Editing a minibinder against a bacterial cupin

The target is a bacterial cupin, or possibly one domain of it: MIEKYNIFDEIPIDKNQEIFFEIFKNEKIKIEKIVSNGQKSPENFWYEQEKSEYILLLEGFAILQFEDFEVELKKGDCLNIKAFQKHRVKFTSLDEPTIWFAVFY

The starting binder has 75 residues: MKVLVMAYVSVSKLFDGRWAFMVVGYLAEEEDVERGNITAKRISEQSEPYDTREEAERAAAAKVAELRALGVEVQ

A model of the two together, with the target as the first chain:
């Protein structure tokens, strides 16, 4: 069976929390759609994960903070966060949804 | 020792028109939580599918209550 998914068929709006959707999972990778509506990481809160994370921003705007630098992301931007690289979400757009396509590998 | 310091529970529509909730949790070392400078590992799990949004929302609310009863901060 072929499973077809359009990322834009469901874009929930929730000002209180991010909305997460698991697109695909097997023993090696997980793929998620994440919708942010202004959410960002809590103060003094860093992510450090054993899997690498490849990110594509499909819509919106975000700022990722790394230990020594920040990266602004706009529609179409891709980046790879390597395993154990500390990062956090400093900002996501308040006036439009930010749609993340994330592959954990 | 790692502890679950925070979680999100969100409801989403699936490809086939059914609904599910997803739990995203954050595990951190207990001593880091006590110090107020948290480095967390993200974990996540999607629920079984439900036929209606309302069913998924009720199941999600039950999961939120369960996590809160265990002392987890649920956003």
């Amino acid at each position: 069976m072929i499973e077809k998914y359009n990322i834009f068929d469901e874009i929930p709006i929730d000002k209180n929390q991010e909305i997460f959707f698991e697109i695909f999972k097997n023993e090696k990778i997980k793929i998620e759609k994440i919708v942010s509506n202004g959410q960002k990481s809590p103060e003094n809160f860093w992510y450090e994960q054993e899997k690498s994370e490849y990110i594509l921003l499909l819509e919106g705007f975000a700022i990722l903070q790394f230990e020594d630098f920040e990266v602004e992301l706009k529609k179409g931007d891709c980046l790879n966060i390597k395993a154990f690289q500390k990062h956090r979400v400093k900002f996501t757009s308040l006036d439009e949804p930010t749609i993340w396509f994330a592959v954990f590998y | 020792m790692k502890v679950l310091v925070m979680a999100y529970v969100s409801v989403s529509k699936l490809f086939d028109g059914r609904w599910a909730f997803m739990v995203v949790g954050y595990l951190a070392e207990e001593e880091d939580v006590e110090r107020g400078n948290i480095t967390a590992k993200r974990i996540s799990e999607q629920s079984e599918p439900y036929d209606t949004r309302e069913e998924a929302e009720r199941a999600a609310a039950a999961k939120v209550a369960e996590l809160r009863a265990l002392g987890v901060e649920v956003q």

Every structure and outcome here is computed, and none has been measured.

The site lies mostly on the target's strands. Binder I38 and A40 pair through backbone hydrogen bonds with target N44, W46 and E48. Binder V5, M6 and Y26 gather around target F45, while binder Y8, M22 and V24 cover target F20. Binder R42 and S44 meet a charged patch formed by target K30 and E32. Every edit below is to the binder.

Step 1. Binder S10, in the first strand, rests against target I19 and hydrogen-bonds to the backbone of target F20. Should we expect S10R to keep, gain or lose binding? Result: It is predicted to lose a great deal. No reliable pose emerges. Arginine probably cannot fit where the small hydroxyl reaches the target backbone.

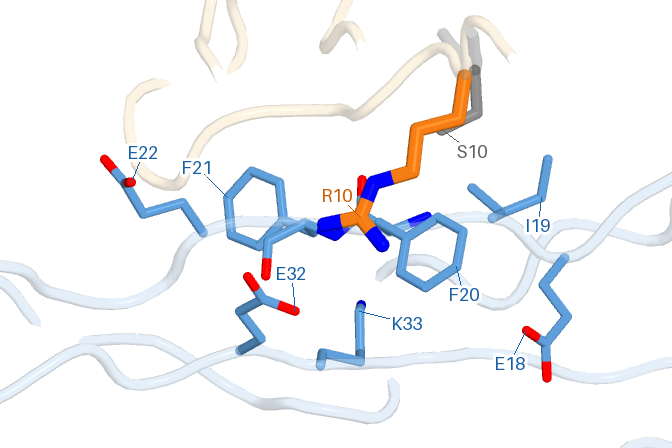
S10R overlaid on the earlier pose near target I19, F20 and F21, with the old side chain gray, the new one orange and target residues blue. These views use one predicted model apiece and draw its polar contacts as dashes; the text counts only contacts that most of the models share.

Step 2. Binder S44, in the third strand, hydrogen-bonds to target K30 and E32. How should S44L rank against the best design so far? Result: Below it in predicted binding, and the binder's placement becomes uncertain. Leucine is bulkier and has no hydroxyl, which likely suits this charged patch poorly.

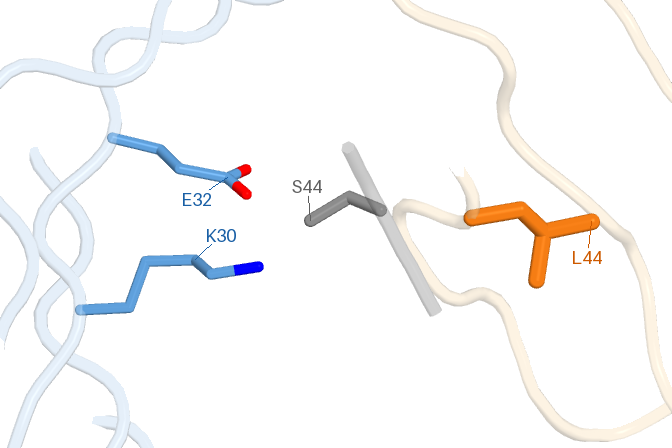
S44L overlaid on the earlier pose beside target K30 and E32.

Step 3. In the first strand, the backbone of binder V9 bonds to target Q17, and binder V11 grazes target I19. Is V9I+V11L going to bind worse? Result: Yes, far worse in the prediction, with no dependable pose. The larger side chains may disturb the strand's packing, but we cannot tell which edit is responsible.

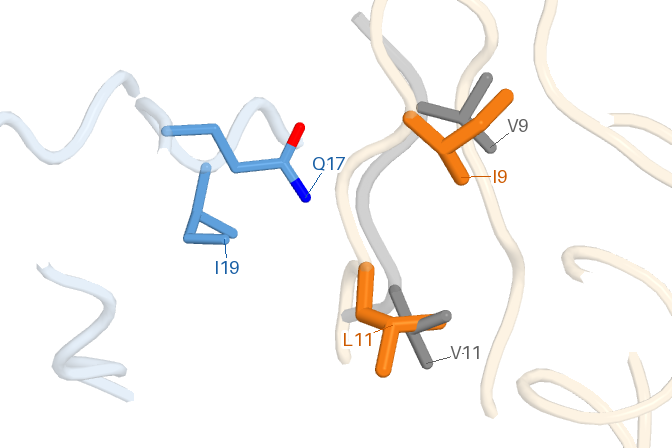
V9I+V11L overlaid on the earlier pose near target Q17 and I19.

Step 4. Binder Y26, in the second strand, lies against target F45 and Y47. Can Y26L be regarded as beneficial? Result: No, it is predicted to make little difference, so Y26 stays. Leucine touches both rings, although binder A40 loses its contact with target F45. A nonpolar surface seems sufficient here.

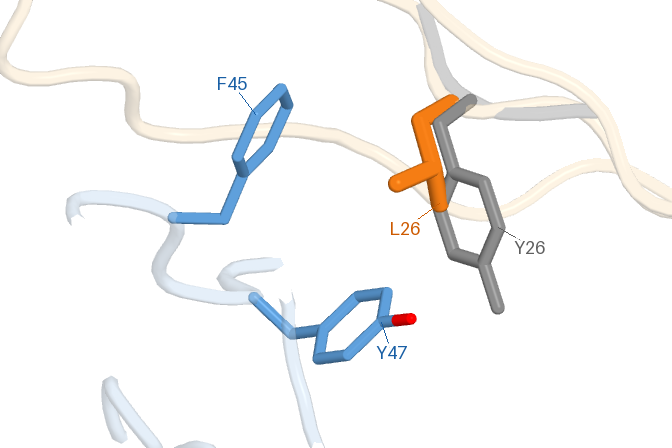
Y26L with target F45 and Y47.

Step 5. Binder R42, in the third strand, forms a salt bridge with target E32 and leans on target F104. Will R42H keep, gain or lose binding? Result: A loss is predicted, and no trustworthy pose is found. Histidine is shorter and mostly neutral, so it probably cannot replace the salt bridge.

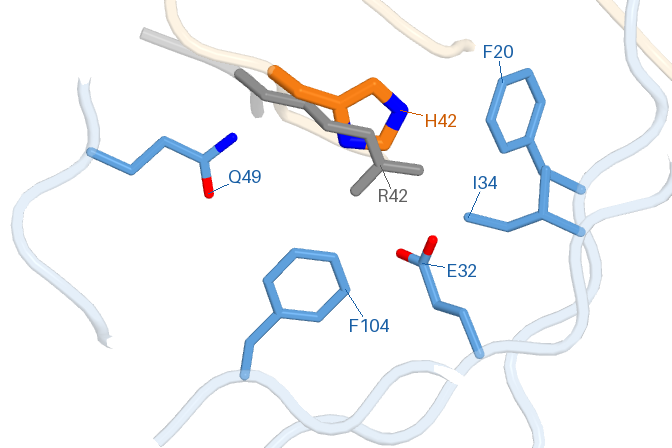
R42H overlaid on the earlier pose near target E32, I34 and F104.

Step 6. Binder L14, in the first strand, brushes target F21. Binder I38, in the third, pairs with target N44 and W46 and touches target F45. Where should L14Q+I38T rank? Result: About level with the best design so far in predicted binding, so neither edit is kept. Both positions retain their contacts, plausibly because one is peripheral and the other bonds through its backbone.

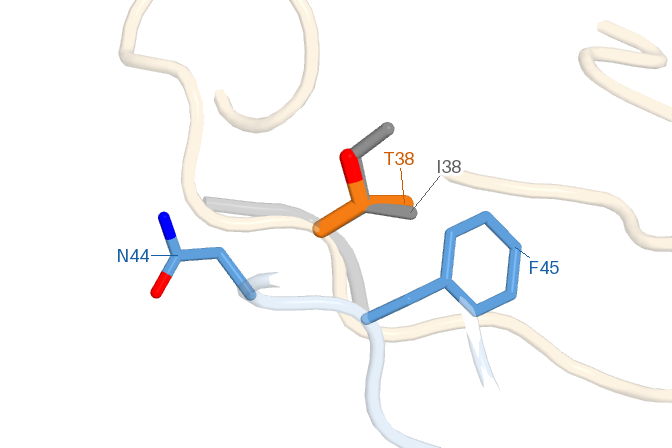
I38T with target N44 and F45.

Step 7. Binder K41, in the third strand, makes a salt bridge with target E50. Will K41R bind worse? Result: No, about equally in the prediction, and K41 stays. Arginine loses the bridge and only skims target E48, suggesting that this charge pair contributes little.

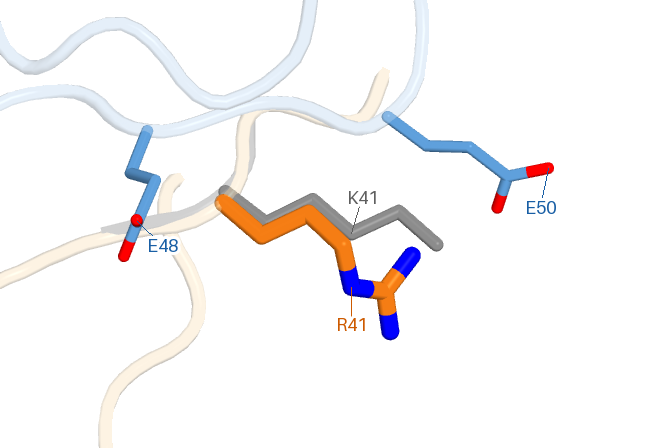
K41R with target E48 and E50.

Step 8. Binder Q46, further along that strand, sits against target E22. Can we count Q46R as beneficial? Result: Yes, predicted binding improves, and the edit is carried forward. Arginine still lies against target E22. This model shows no salt bridge, but attraction between the opposite charges is a reasonable explanation.

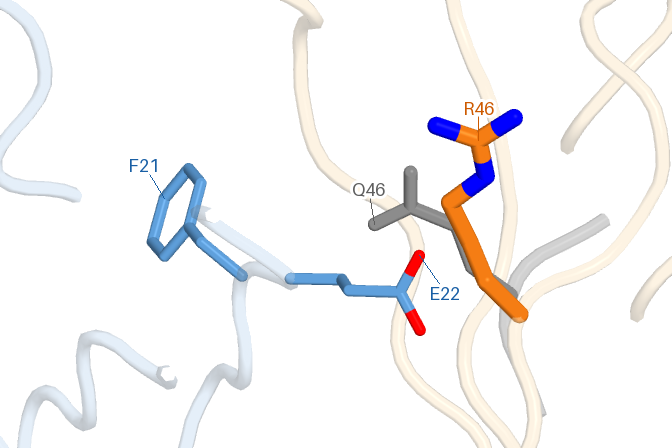
Q46R with target F21 and E22.

Step 9. Binder A62, in the second helix, has no consistent contact with the target. Should A62E keep, gain or lose binding? Result: It is expected to keep it, and the edit is not adopted. Glutamate also finds no lasting partner, presumably being too far from the interface.

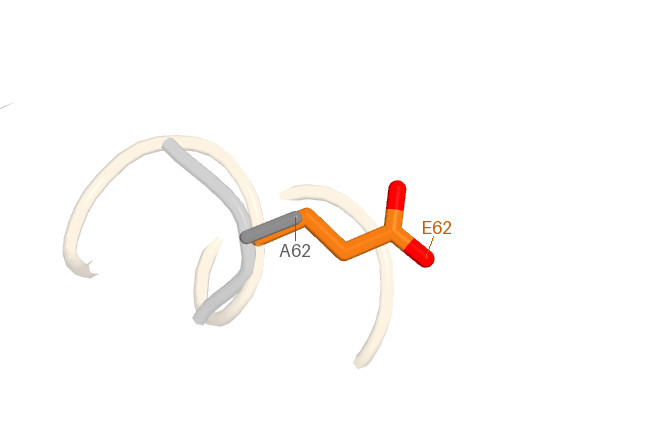
A62E, with no target residue near enough to draw.

Step 10. Binder Y8, in the first strand, lies against target F20. How should Y8R rank against the best design so far? Result: Above it in predicted binding, so Y8R joins Q46R. Arginine keeps that contact and adds a salt bridge to target E18, while binder V9 loses its backbone bond to target Q17. The long side chain likely supplies both a packing surface and a complementary charge.

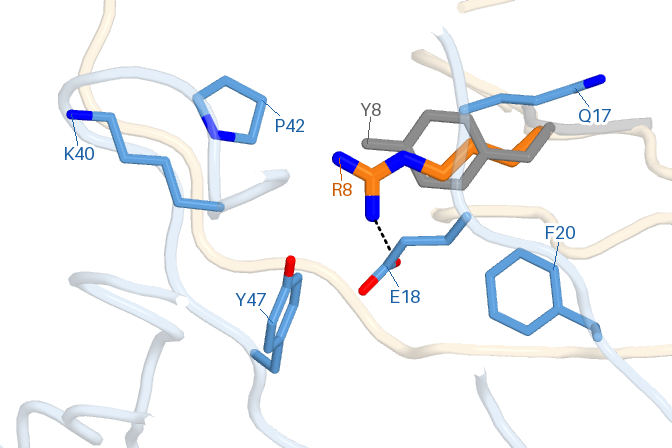
Y8R with target Q17, E18, F20 and K40.

Step 11. Binder V24, in the second strand, also touches target F20. Is V24A going to bind worse? Result: Yes, it is predicted to be far worse. Alanine still touches the ring, but binder S10 and S12 lose their bonds to the target F20 backbone, and S10 leaves target I19. New contacts, including a salt bridge from binder R46 to target E22, do not compensate. Valine's bulk may hold target F20 in position for its other partners.

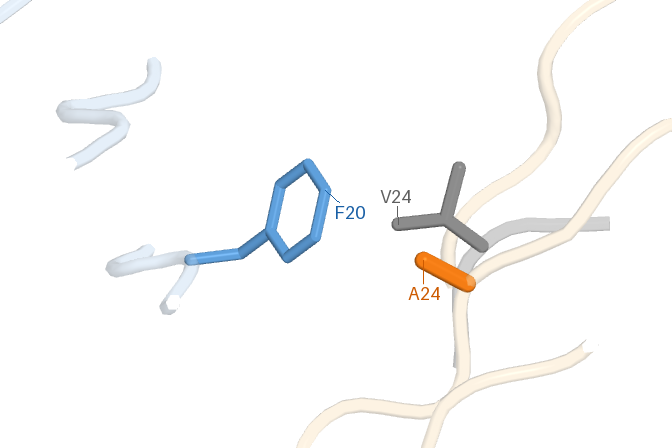
V24A with target F20.

Step 12. Binder A60, in the second helix, makes no lasting target contact, and the terminal binder Q75 grazes target Q17 and P42. Is A60K+Q75E beneficial? Result: Yes, predicted binding improves, and both edits are kept. Binder K60 hydrogen-bonds to target Q17, while E75 only brushes target P42. The new bond could contribute, but neither edit is tested alone.

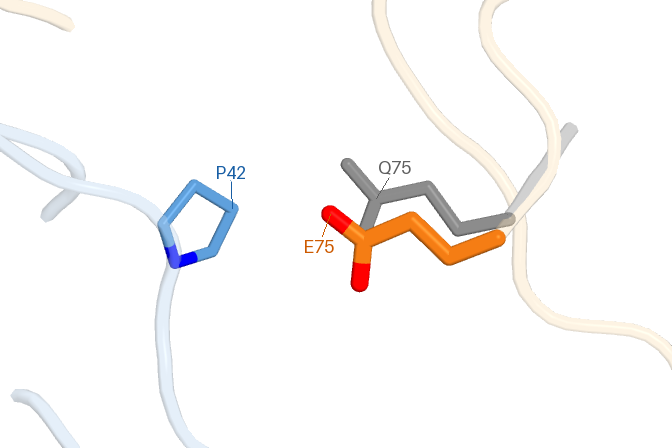
Q75E with target P42.

Step 13. Binder F15, in a loop, nestles against target Y5 and I23. Binder T39, in the third strand, touches target E48 and hydrogen-bonds to target K86. Will F15M+T39E keep, gain or lose binding? Result: A large loss is predicted. The pose shifts, with methionine meeting target E22, F24 and K25, and binder R8 leaving target E18 and F20. Binder E39 does form a salt bridge with target K86. Losing the aromatic ring, adding an acid near target E48, or both could be responsible.

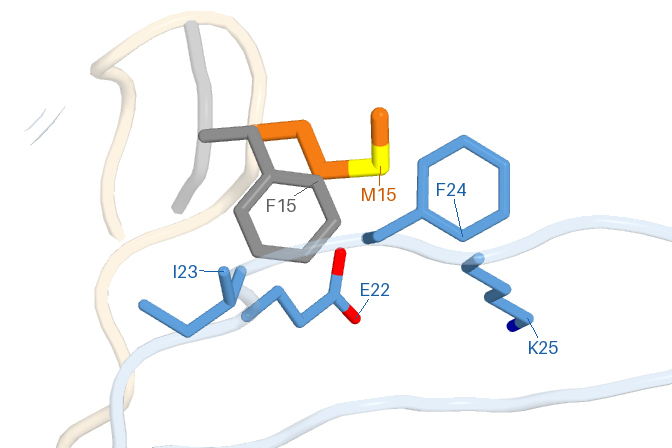
F15M near target E22, I23, F24 and K25, with the old binder overlaid on the new pose.

Step 14. Binder I38 pairs with target N44 and W46 and touches target F45, while binder R46 now has a salt bridge to target E22. Where should I38A+R46A rank? Result: Far below the best design so far in predicted binding. Binder A38 keeps the same contacts, but A46 scarcely reaches target E22. The lost arginine is the likelier cause, though this step does not separate the two edits.

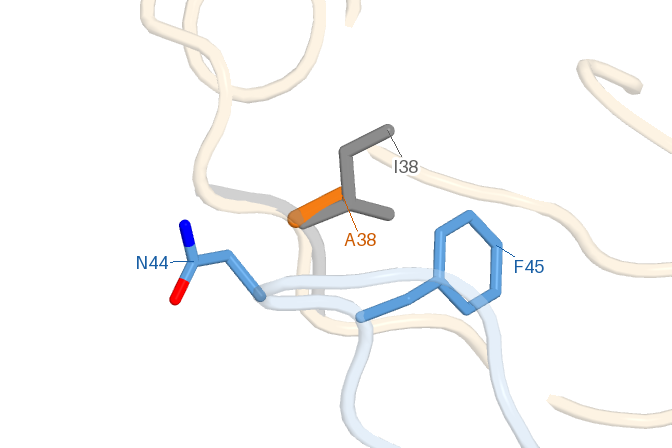
I38A with target N44 and F45.

Step 15. Binder S44 still hydrogen-bonds to target K30 and E32. Will S44N bind worse? Result: Yes, far worse by prediction. Asparagine holds no stable contact, binder R8 leaves target E18 and F20, and binder S10 trades target I19 for F20. Together with leucine, this suggests that the site needs serine's small size and hydroxyl placement, and that polarity alone is insufficient.

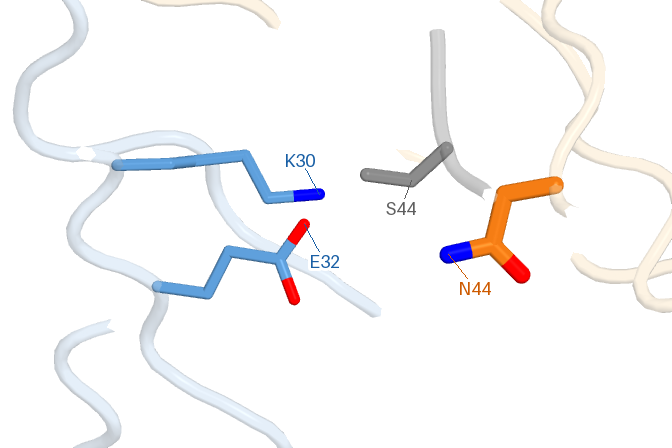
S44N with target K30 and E32.

Step 16. Binder I38 again offers its backbone to target N44 and W46 while resting on target F45. Can I38V be called beneficial? Result: No, it is predicted to be inconsequential, and I38 stays. Valine preserves these contacts, so isoleucine's extra carbon appears dispensable.

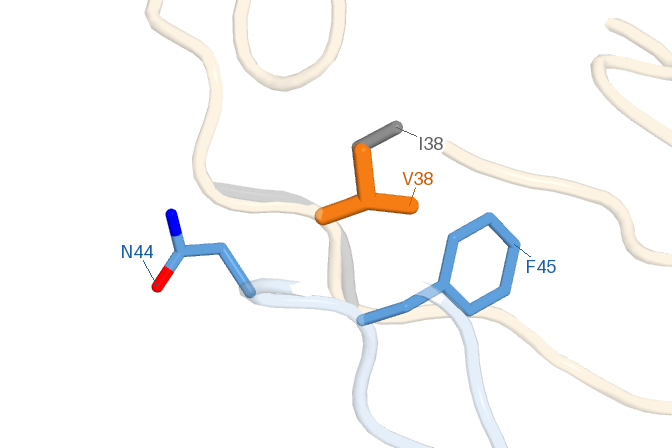
I38V with target N44 and F45.

Step 17. With binder I38 making those same contacts, should I38T alone keep, gain or lose binding? Result: It is expected to keep it, and the edit is not adopted. The backbone bonds and the contact with target F45 persist. Isoleucine, valine and threonine all branch at the beta carbon and suit strands, which may explain their similar outcomes.

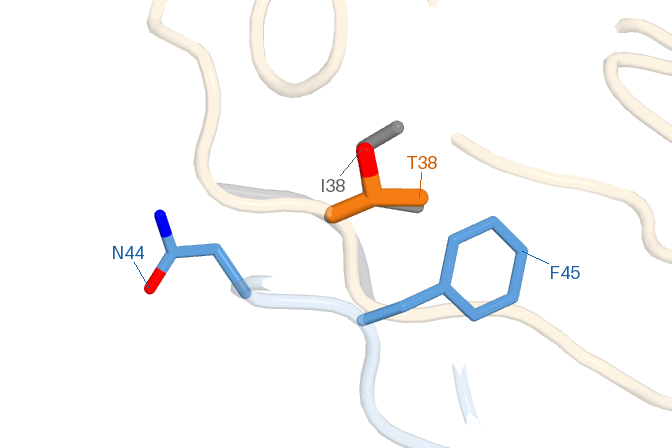
I38T as a single edit, with target N44 and F45.

The best design overall carries Y8R+Q46R+A60K+Q75E. Its interface is confidently modelled, and its predicted binding is far better than the starting binder's. Its sequence is: MKVLVMARVSVSKLFDGRWAFMVVGYLAEEEDVERGNITAKRISERSEPYDTREEAERAKAAKVAELRALGVEVE

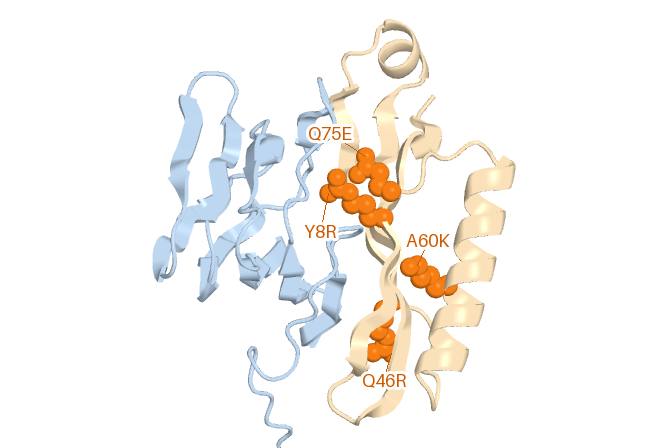
The final complex, with the target pale blue, the binder pale orange and the side chains changed from the start as orange spheres.

What, then, does this target want from a binder? The predictions favor a strand paired with target N44, W46 and E48, along with nonpolar cover for target F20 and F45. Binder position 38 accepts isoleucine, valine or threonine, and position 26 accepts tyrosine or leucine, but position 24 appears to need valine's bulk. They also favor serines at binder positions 10 and 44, and arginines at 8, 42 and 46 facing target E18, E32 and E22 respectively. Binder K60 and E75 are supported only as a pair.

The predictions argue against enlarging either serine, shrinking binder V24 or shortening binder R42. They also disfavor V9I+V11L, F15M+T39E and I38A+R46A, although the share of each edit in those pairs remains unknown.